The target is a UBC core domain-containing protein, with the fold of the ubiquitin-conjugating enzymes. Its binding site is mostly loop, bordered by helices, and faces helices 2 and 3 of a 73-residue minibinder.

Target sequence: MTPRLRRLTADYQHVWHGLHEHPAIRLVEVEGDPPERYVIDFHLAGLVPAGNESFSHGGTHRAEVFLPLDYPRRPPVCRMLTPVFHPNIDPQKICIGDHWSAGQTLLQLISRIAEMLAFQSYNVKSPLNARAAAWAEQHPEALPLDTRDFTLG

Starting binder: SEEEERDRRVLEKFREELQKIFEEWLKTRKESKEEVIEIFKAALLKFLVKHPHRVQKAALRIFREFAEMVEAQ

Co-folded model of the target and the binder:
Amino acid sequence: MTPRLRRLTADYQHVWHGLHEHPAIRLVEVEGDPPERYVIDFHLAGLVPAGNESFSHGGTHRAEVFLPLDYPRRPPVCRMLTPVFHPNIDPQKICIGDHWSAGQTLLQLISRIAEMLAFQSYNVKSPLNARAAAWAEQHPEALPLDTRDFTLG
Amino acid sequence: SEEEERDRRVLEKFREELQKIFEEWLKTRKESKEEVIEIFKAALLKFLVKHPHRVQKAALRIFREFAEMVEAQ
Repeated sequence: MTPRLRRLTADYQHVWHGLHEHPAIRLVEVEGDPPERYVIDFHLAGLVPAGNESFSHGGTHRAEVFLPLDYPRRPPVCRMLTPVFHPNIDPQKICIGDHWSAGQTLLQLISRIAEMLAFQSYNVKSPLNARAAAWAEQHPEALPLDTRDFTLG
Repeated sequence: SEEEERDRRVLEKFREELQKIFEEWLKTRKESKEEVIEIFKAALLKFLVKHPHRVQKAALRIFREFAEMVEAQ
């Protein structure tokens, strides 16, 4: 068994065990054997466009996490499959921060996405979405801060 | 480092802010448990927008400590 297959197999086992009874984070779908693509639902209050520049505190958000060929040397590639209004998210990617290392677990990465969506963690100074960053600075009390502990793995 | 010391000072000031709110609540009991937790949450929201990721998680832990202290009353 190659080192890559060993890591991907361990990742899947770790994610499955961490999520299968989680009240808010659900593993929806995987592709590959062992998986290289994960679809994950987050059942938490996040900021969702509702049309006409209005926003709602939506409850279900779907993300894709893809493990590239040189993972774990390079980080997973993450993007939302459902719309969100967030300083560090655009349609092409979720900015998971500056620091990835091969020692970080996939389950820890999933936890960070939950923390971002719940507005526990965000950066308005270097945003992917400048409108969302400006909005957050102007209306911090209106952010759907979900204060639950999403720490995993 | 200077950055680590600044981070500690910022988090200690936040902790002190919540401590003062909690002590005043214990003394007066004017607010319900839910209301004082909302006051903590408002302080946290102001903190999170002003400070970088490396202190945001610690501030959230501080918030949770105070929320638990209120619930234990």

The site includes target loop residues Q120 to V124, L143, L145 and T147 to D149, along with helical E115, A136, E137, P140 and E141. None of these binders was made or tested, so every structure and binding effect is a prediction. Each mutant is compared with the parent sequence, the best design up to that point, and a substitution is carried forward only where stated.

Does Q56V make this binder stickier to the target?

Prediction: No, less sticky. Q56, on binder helix 3, hydrogen-bonds to the backbone of target Y122. Valine cannot, and rests against target Q120 instead. The binder shifts, and its K41 loses hold of target L145.

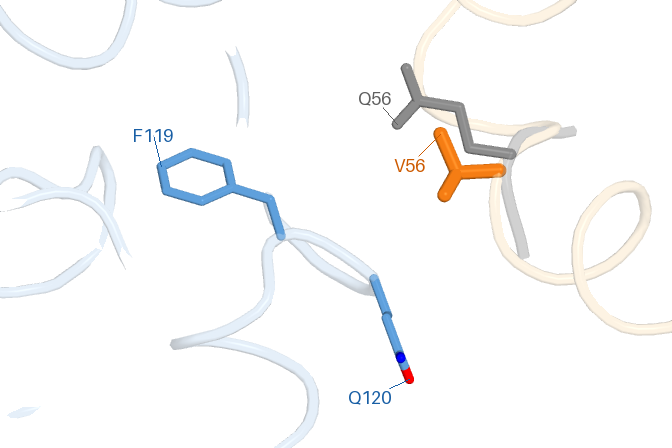
Q56V near target F119 and Q120, with the old binder laid onto the new pose (old side chain gray, new one orange, target residues blue). Here and below, any dashes link polar atoms that lie close in one sampled model; a bond that most other predictions lack is treated as absent in the text.

If the V49W mutant were made, would it lose grip on the target?

Prediction: Yes, its grip would loosen greatly. V49, on helix 2, nestles against target Y122, E137 and P140. Tryptophan reaches V124 and A136 but leaves P140, while binder L45 loses P140 and E141. The bulky ring probably disturbs neighboring packing.

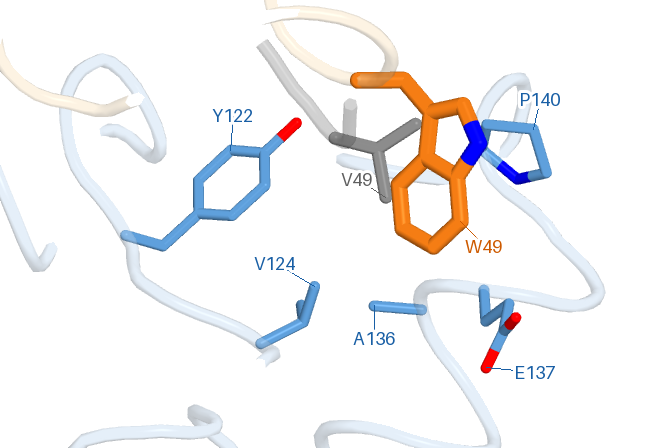
V49W among target Y122, V124, A136, E137 and P140.

Can you tell whether K41Y damages the interface?

Prediction: Yes, binding likely suffers badly. K41, on helix 2, hydrogen-bonds to the backbone of target L145 and lies along L145 and T147. The mutant has no reliable modelled placement, perhaps because a rigid ring cannot mimic lysine's flexible reach.

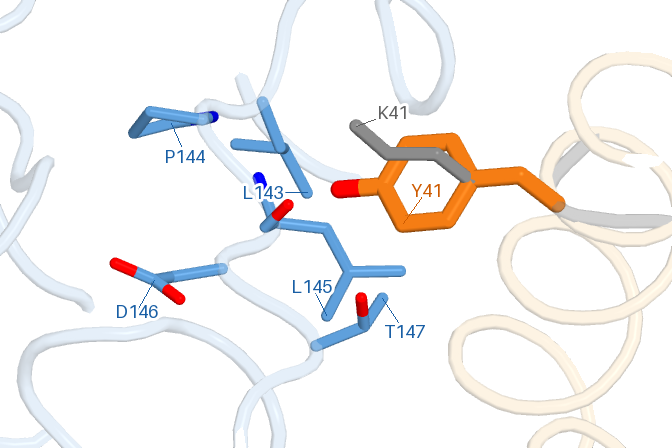
K41Y laid onto the parent's pose, beside target L143 to T147.

Does L60Q make the binder stickier?

Prediction: No, far less sticky. L60, on helix 3, leans on target Q120. With glutamine, the binder's position becomes uncertain, suggesting that this spot needs a nonpolar side chain.

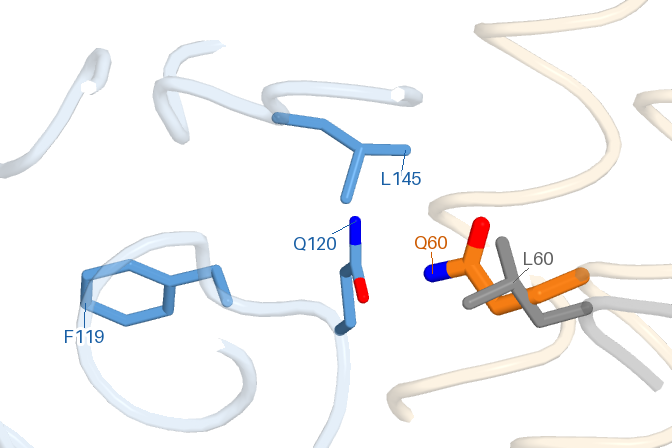
L60Q with target F119, Q120 and L145.

Would the L48F mutant lose grip on the target?

Prediction: No, its grip stays about the same. L48, on helix 2, touches target Y122 and L145. Phenylalanine keeps Y122 and trades L145 for Q120, and the gains and losses nearby appear to balance.

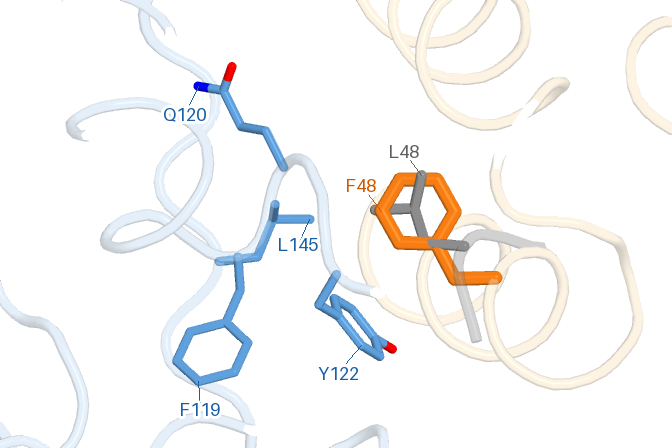
L48F with target F119, Q120, Y122 and L145.

Could you tell me whether R64I damages the interface?

Prediction: Yes, binding likely suffers severely. R64, on helix 3, hydrogen-bonds to the backbone of target T147 and R148 and rests against D149. Isoleucine only grazes T147 and D149, and a wholly nonpolar group may suit this polar loop poorly.

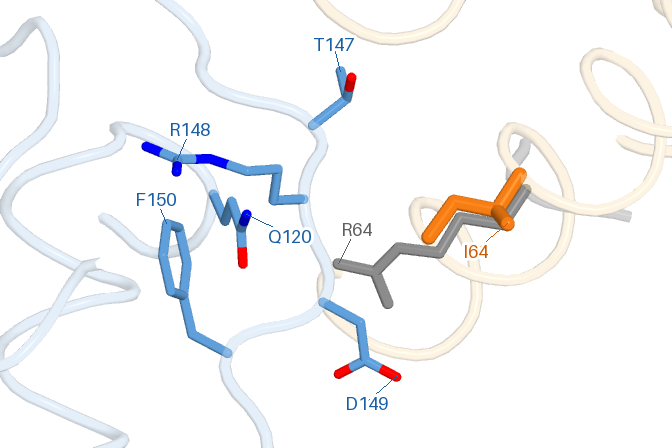
R64I beside target Q120 and T147 to F150.

Does K57N make the binder stickier to the target?

Prediction: No, much less sticky. K57, on helix 3, forms a salt bridge with target E115. Asparagine is shorter and uncharged, which plausibly explains why the mutant finds no dependable binding position.

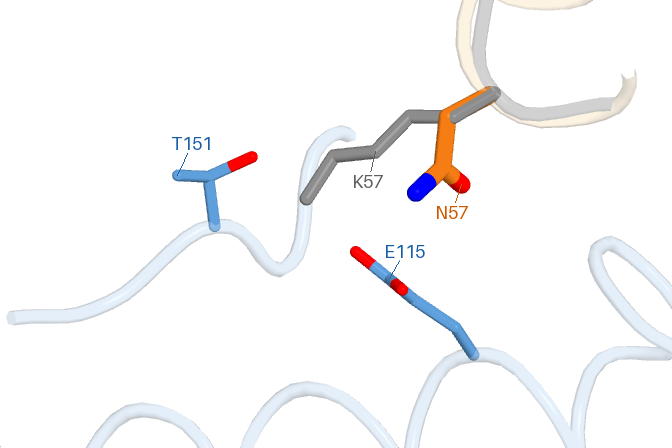
K57N laid onto the parent's pose, near target E115 and T151.

If the H53E mutant were made, would it lose grip?

Prediction: No, its grip would tighten. H53, on helix 3, hydrogen-bonds to target S121. Glutamate instead lies against target Y122 and N123 and forms a salt bridge with R112, so a closer fit to the loop may contribute. H53E joins the parent sequence.

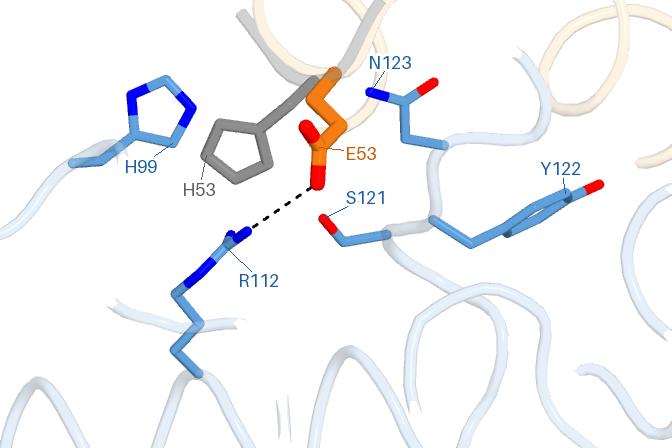
H53E with target H99, R112 and S121 to N123.

Can you say whether A42T damages the interface?

Prediction: No, binding likely holds. Neither alanine nor threonine makes lasting contact with the target from this helix 2 position, so the added bulk and hydroxyl seem to matter little.

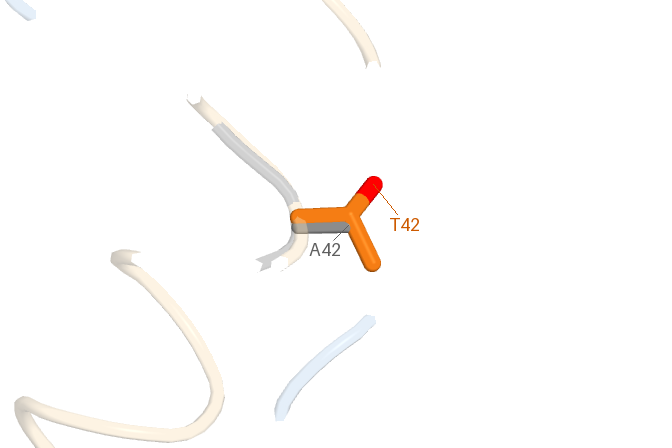
A42T, with no target residue close enough to draw.

Does Q56D make the binder stickier?

Prediction: No, far less sticky. The mutant cannot be placed with confidence. Aspartate is shorter and lacks the amide that bonds to the backbone of target Y122. Together with Q56V, this suggests that glutamine's reach and hydrogen bonding matter.

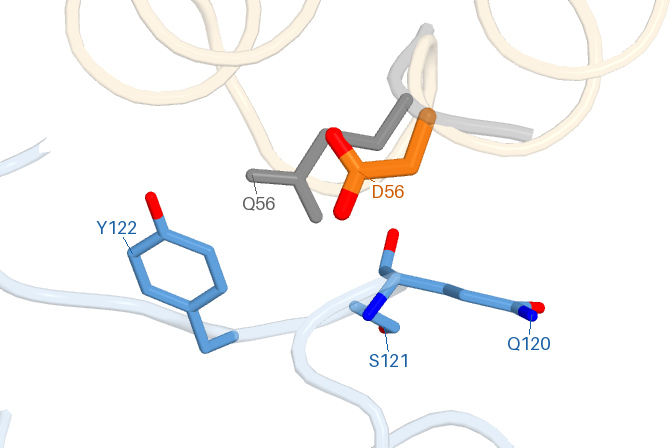
Q56D laid onto the parent's pose, beside target Q120 to Y122.

With E53 now in the binder, would a K41Y mutant lose grip?

Prediction: Yes, its grip would again loosen sharply. Tyrosine replaces the lysine that bonds to the backbone of target L145, and no convincing complex emerges. E53 evidently does not compensate.

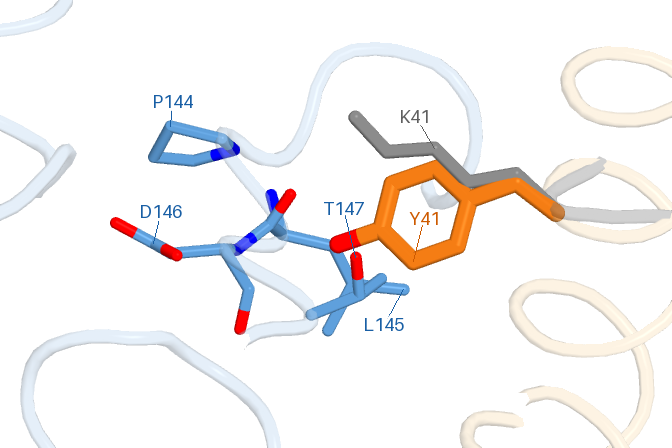
K41Y laid onto the parent's pose, beside target P144 to T147.

Would you be able to tell me whether R64T damages the interface?

Prediction: No, binding likely holds. Threonine gives up arginine's bonds to target T147 and R148 and makes no steady contact, while binder K41 loses T147. Those bonds therefore seem dispensable. The contacts do not explain why threonine fares so much better than isoleucine.

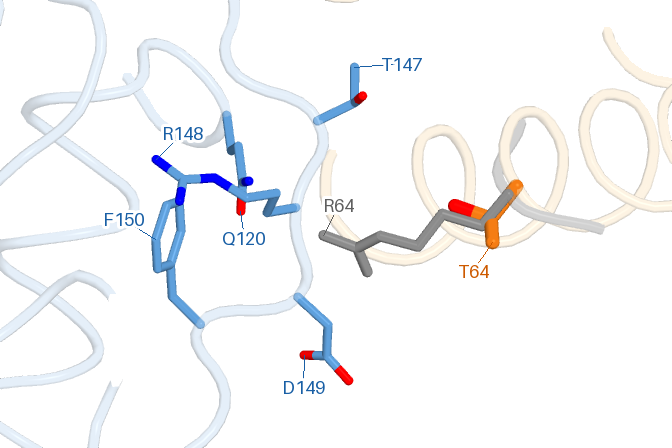
R64T beside target Q120 and T147 to F150.

Does L48V make the binder stickier to the target?

Prediction: No, much less sticky. Valine keeps target Y122 but loses L145. Binder V49 also loses its packing and backbone hydrogen bond with Y122, and binder L45 leaves target E141. Branching close to the backbone may upset how helix 2 sits.

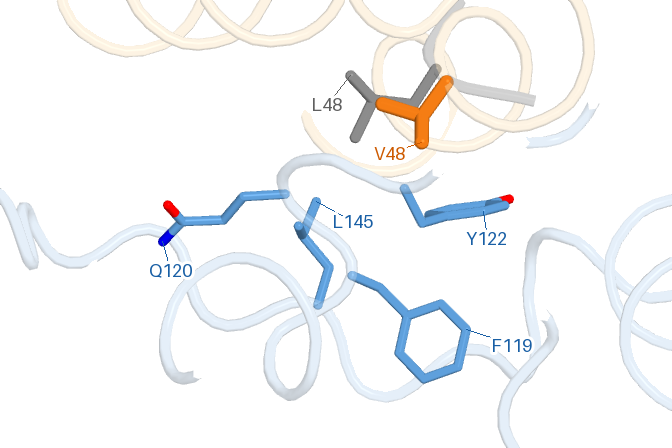
L48V with target F119, Q120, Y122 and L145.

If the E53L mutant were made, would it lose grip?

Prediction: No, its grip stays much the same. Leucine forfeits the salt bridge with target R112 but covers S121, Y122 and N123. Elsewhere, binder K46 pairs with target E141, and binder L48 leaves target L145. A negative charge at position 53 thus appears optional.

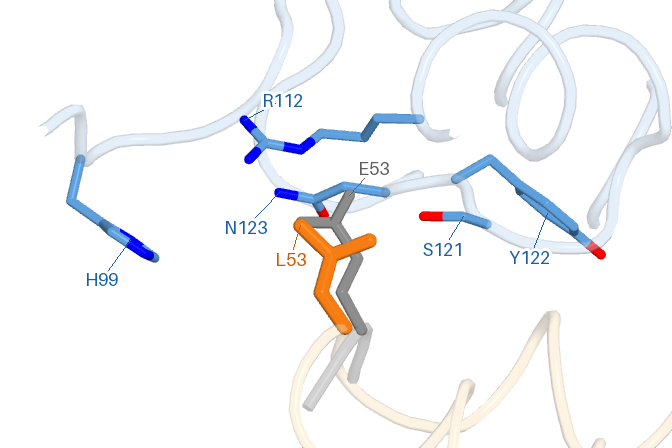
E53L with target H99, R112 and S121 to N123.

Can you tell whether K41A damages the interface?

Prediction: Yes, binding likely suffers heavily. Alanine lacks the long chain and amine that engage target L145 and T147, and the binder's placement becomes unreliable. Since small and large replacements both fare badly, lysine itself seems important in this parent sequence.

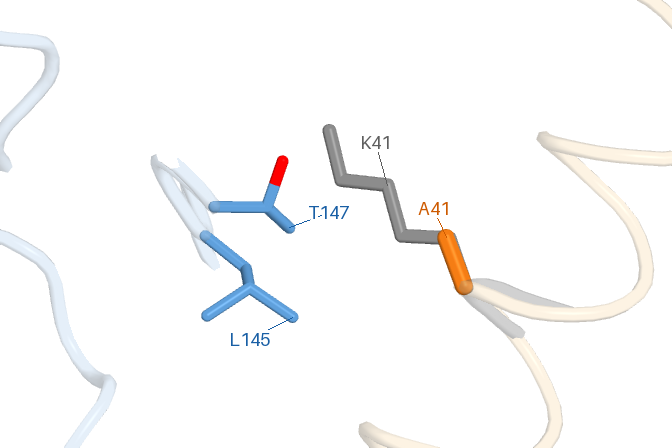
K41A laid onto the parent's pose, near target L145 and T147.

Does R64D make the binder stickier?

Prediction: No, far less sticky. No trustworthy binding position is found. Aspartate puts a negative charge where arginine meets target D149, so repulsion is a likelier cause than the lost backbone bonds, which threonine also lacks.

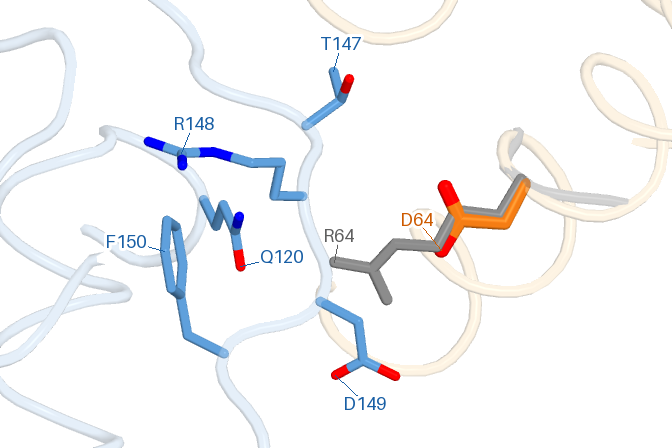
R64D laid onto the parent's pose, beside target Q120 and T147 to F150.

Would the K57M mutant lose grip on the target?

Prediction: Yes, its grip would loosen greatly. Methionine has much of lysine's length but cannot form the salt bridge with target E115, and the complex is left uncertain. Alongside K57N, this points to a need for positive charge.

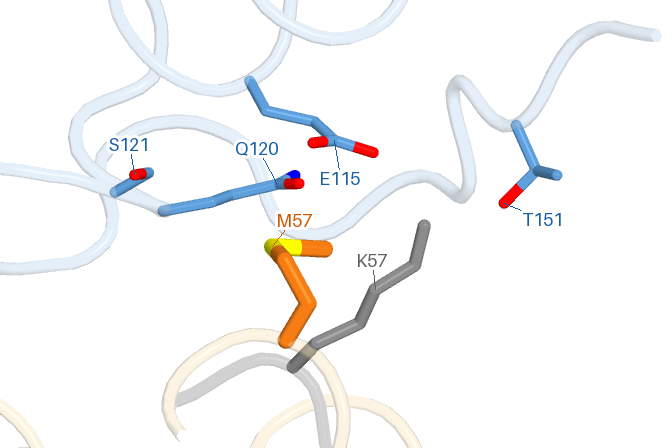
K57M with target E115, Q120, S121 and T151.

Could you tell me whether L48A damages the interface?

Prediction: No, it likely benefits binding. Alanine leaves target L145 and only brushes Y122. Binder A42 and K46 now reach target E141, and binder L45 reaches L143, although K41 lets go of target L145 and V49 loses its backbone bond to Y122. A small, helix-favoring residue may let helix 2 settle in a way that branched valine does not. L48A joins the parent sequence.

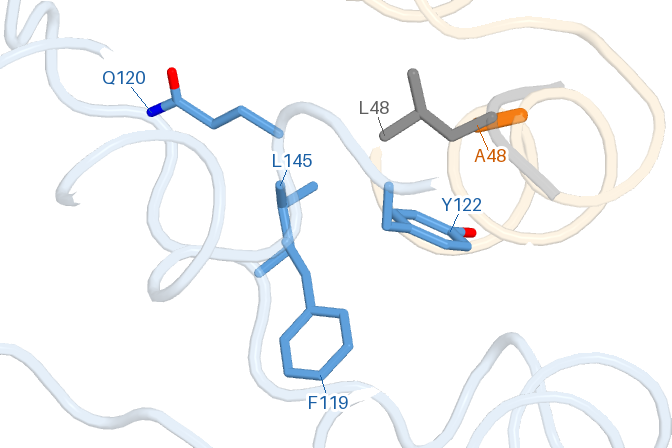
L48A with target F119, Q120, Y122 and L145.

Does V49K make the binder stickier to the target?

Prediction: No, much less sticky. Valine fits among target Y122, A136, E137 and P140. Lysine keeps P140 and hydrogen-bonds to the backbone of E137 but abandons Y122 and A136, while binder A42 and K46 lose target E141. The new bond apparently cannot replace compact nonpolar packing.

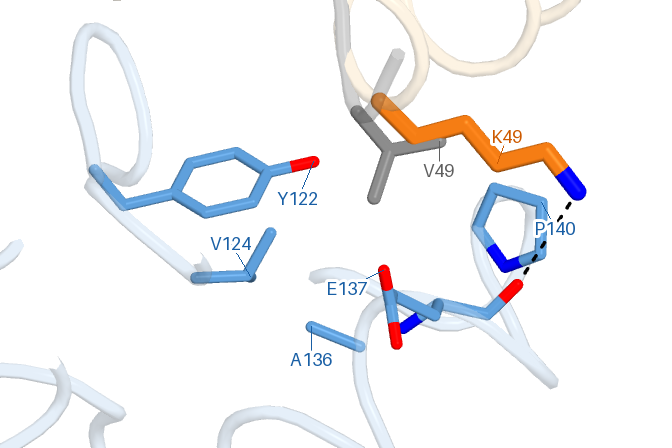
V49K among target Y122, V124, A136, E137 and P140.

The best design overall is L48A/H53E, which has a confidently modelled interface and is predicted to bind far better than the starting binder.

Final binder: SEEEERDRRVLEKFREELQKIFEEWLKTRKESKEEVIEIFKAALLKFAVKHPERVQKAALRIFREFAEMVEAQ

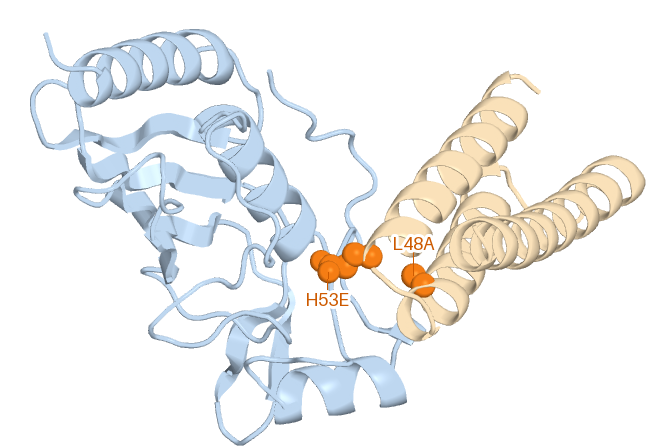
The final complex, with the target pale blue, the binder pale orange and the L48A/H53E side chains as orange spheres.

On binder helix 2, the predictions favor a compact nonpolar face: L44 against target L145, L45 against P140, E141, L143 and L145, and V49 among Y122, A136, E137 and P140. Alanine does best at binder position 48, and with it A42 and K46 meet target E141. Binder K41 is worth keeping, although its replacements were all assessed before L48A removed its bond to target L145.

On helix 3, they favor a positive K57 for target E115, the amide of Q56 for the backbone of target Y122, nonpolar L60 against target Q120 and T147, and F63 against T147. Position 53 accepts glutamate or leucine against the target's Y122 loop; in the final model, E53 hydrogen-bonds to target S121 rather than pairing with R112. Position 64 accepts arginine, which bonds to the backbone of target T147 and R148, or threonine.

The choices predicted to weaken binding are tyrosine or alanine at binder position 41, valine at 48, tryptophan or lysine at 49, valine or aspartate at 56, uncharged asparagine or methionine at 57, glutamine at 60, and isoleucine or aspartate at 64.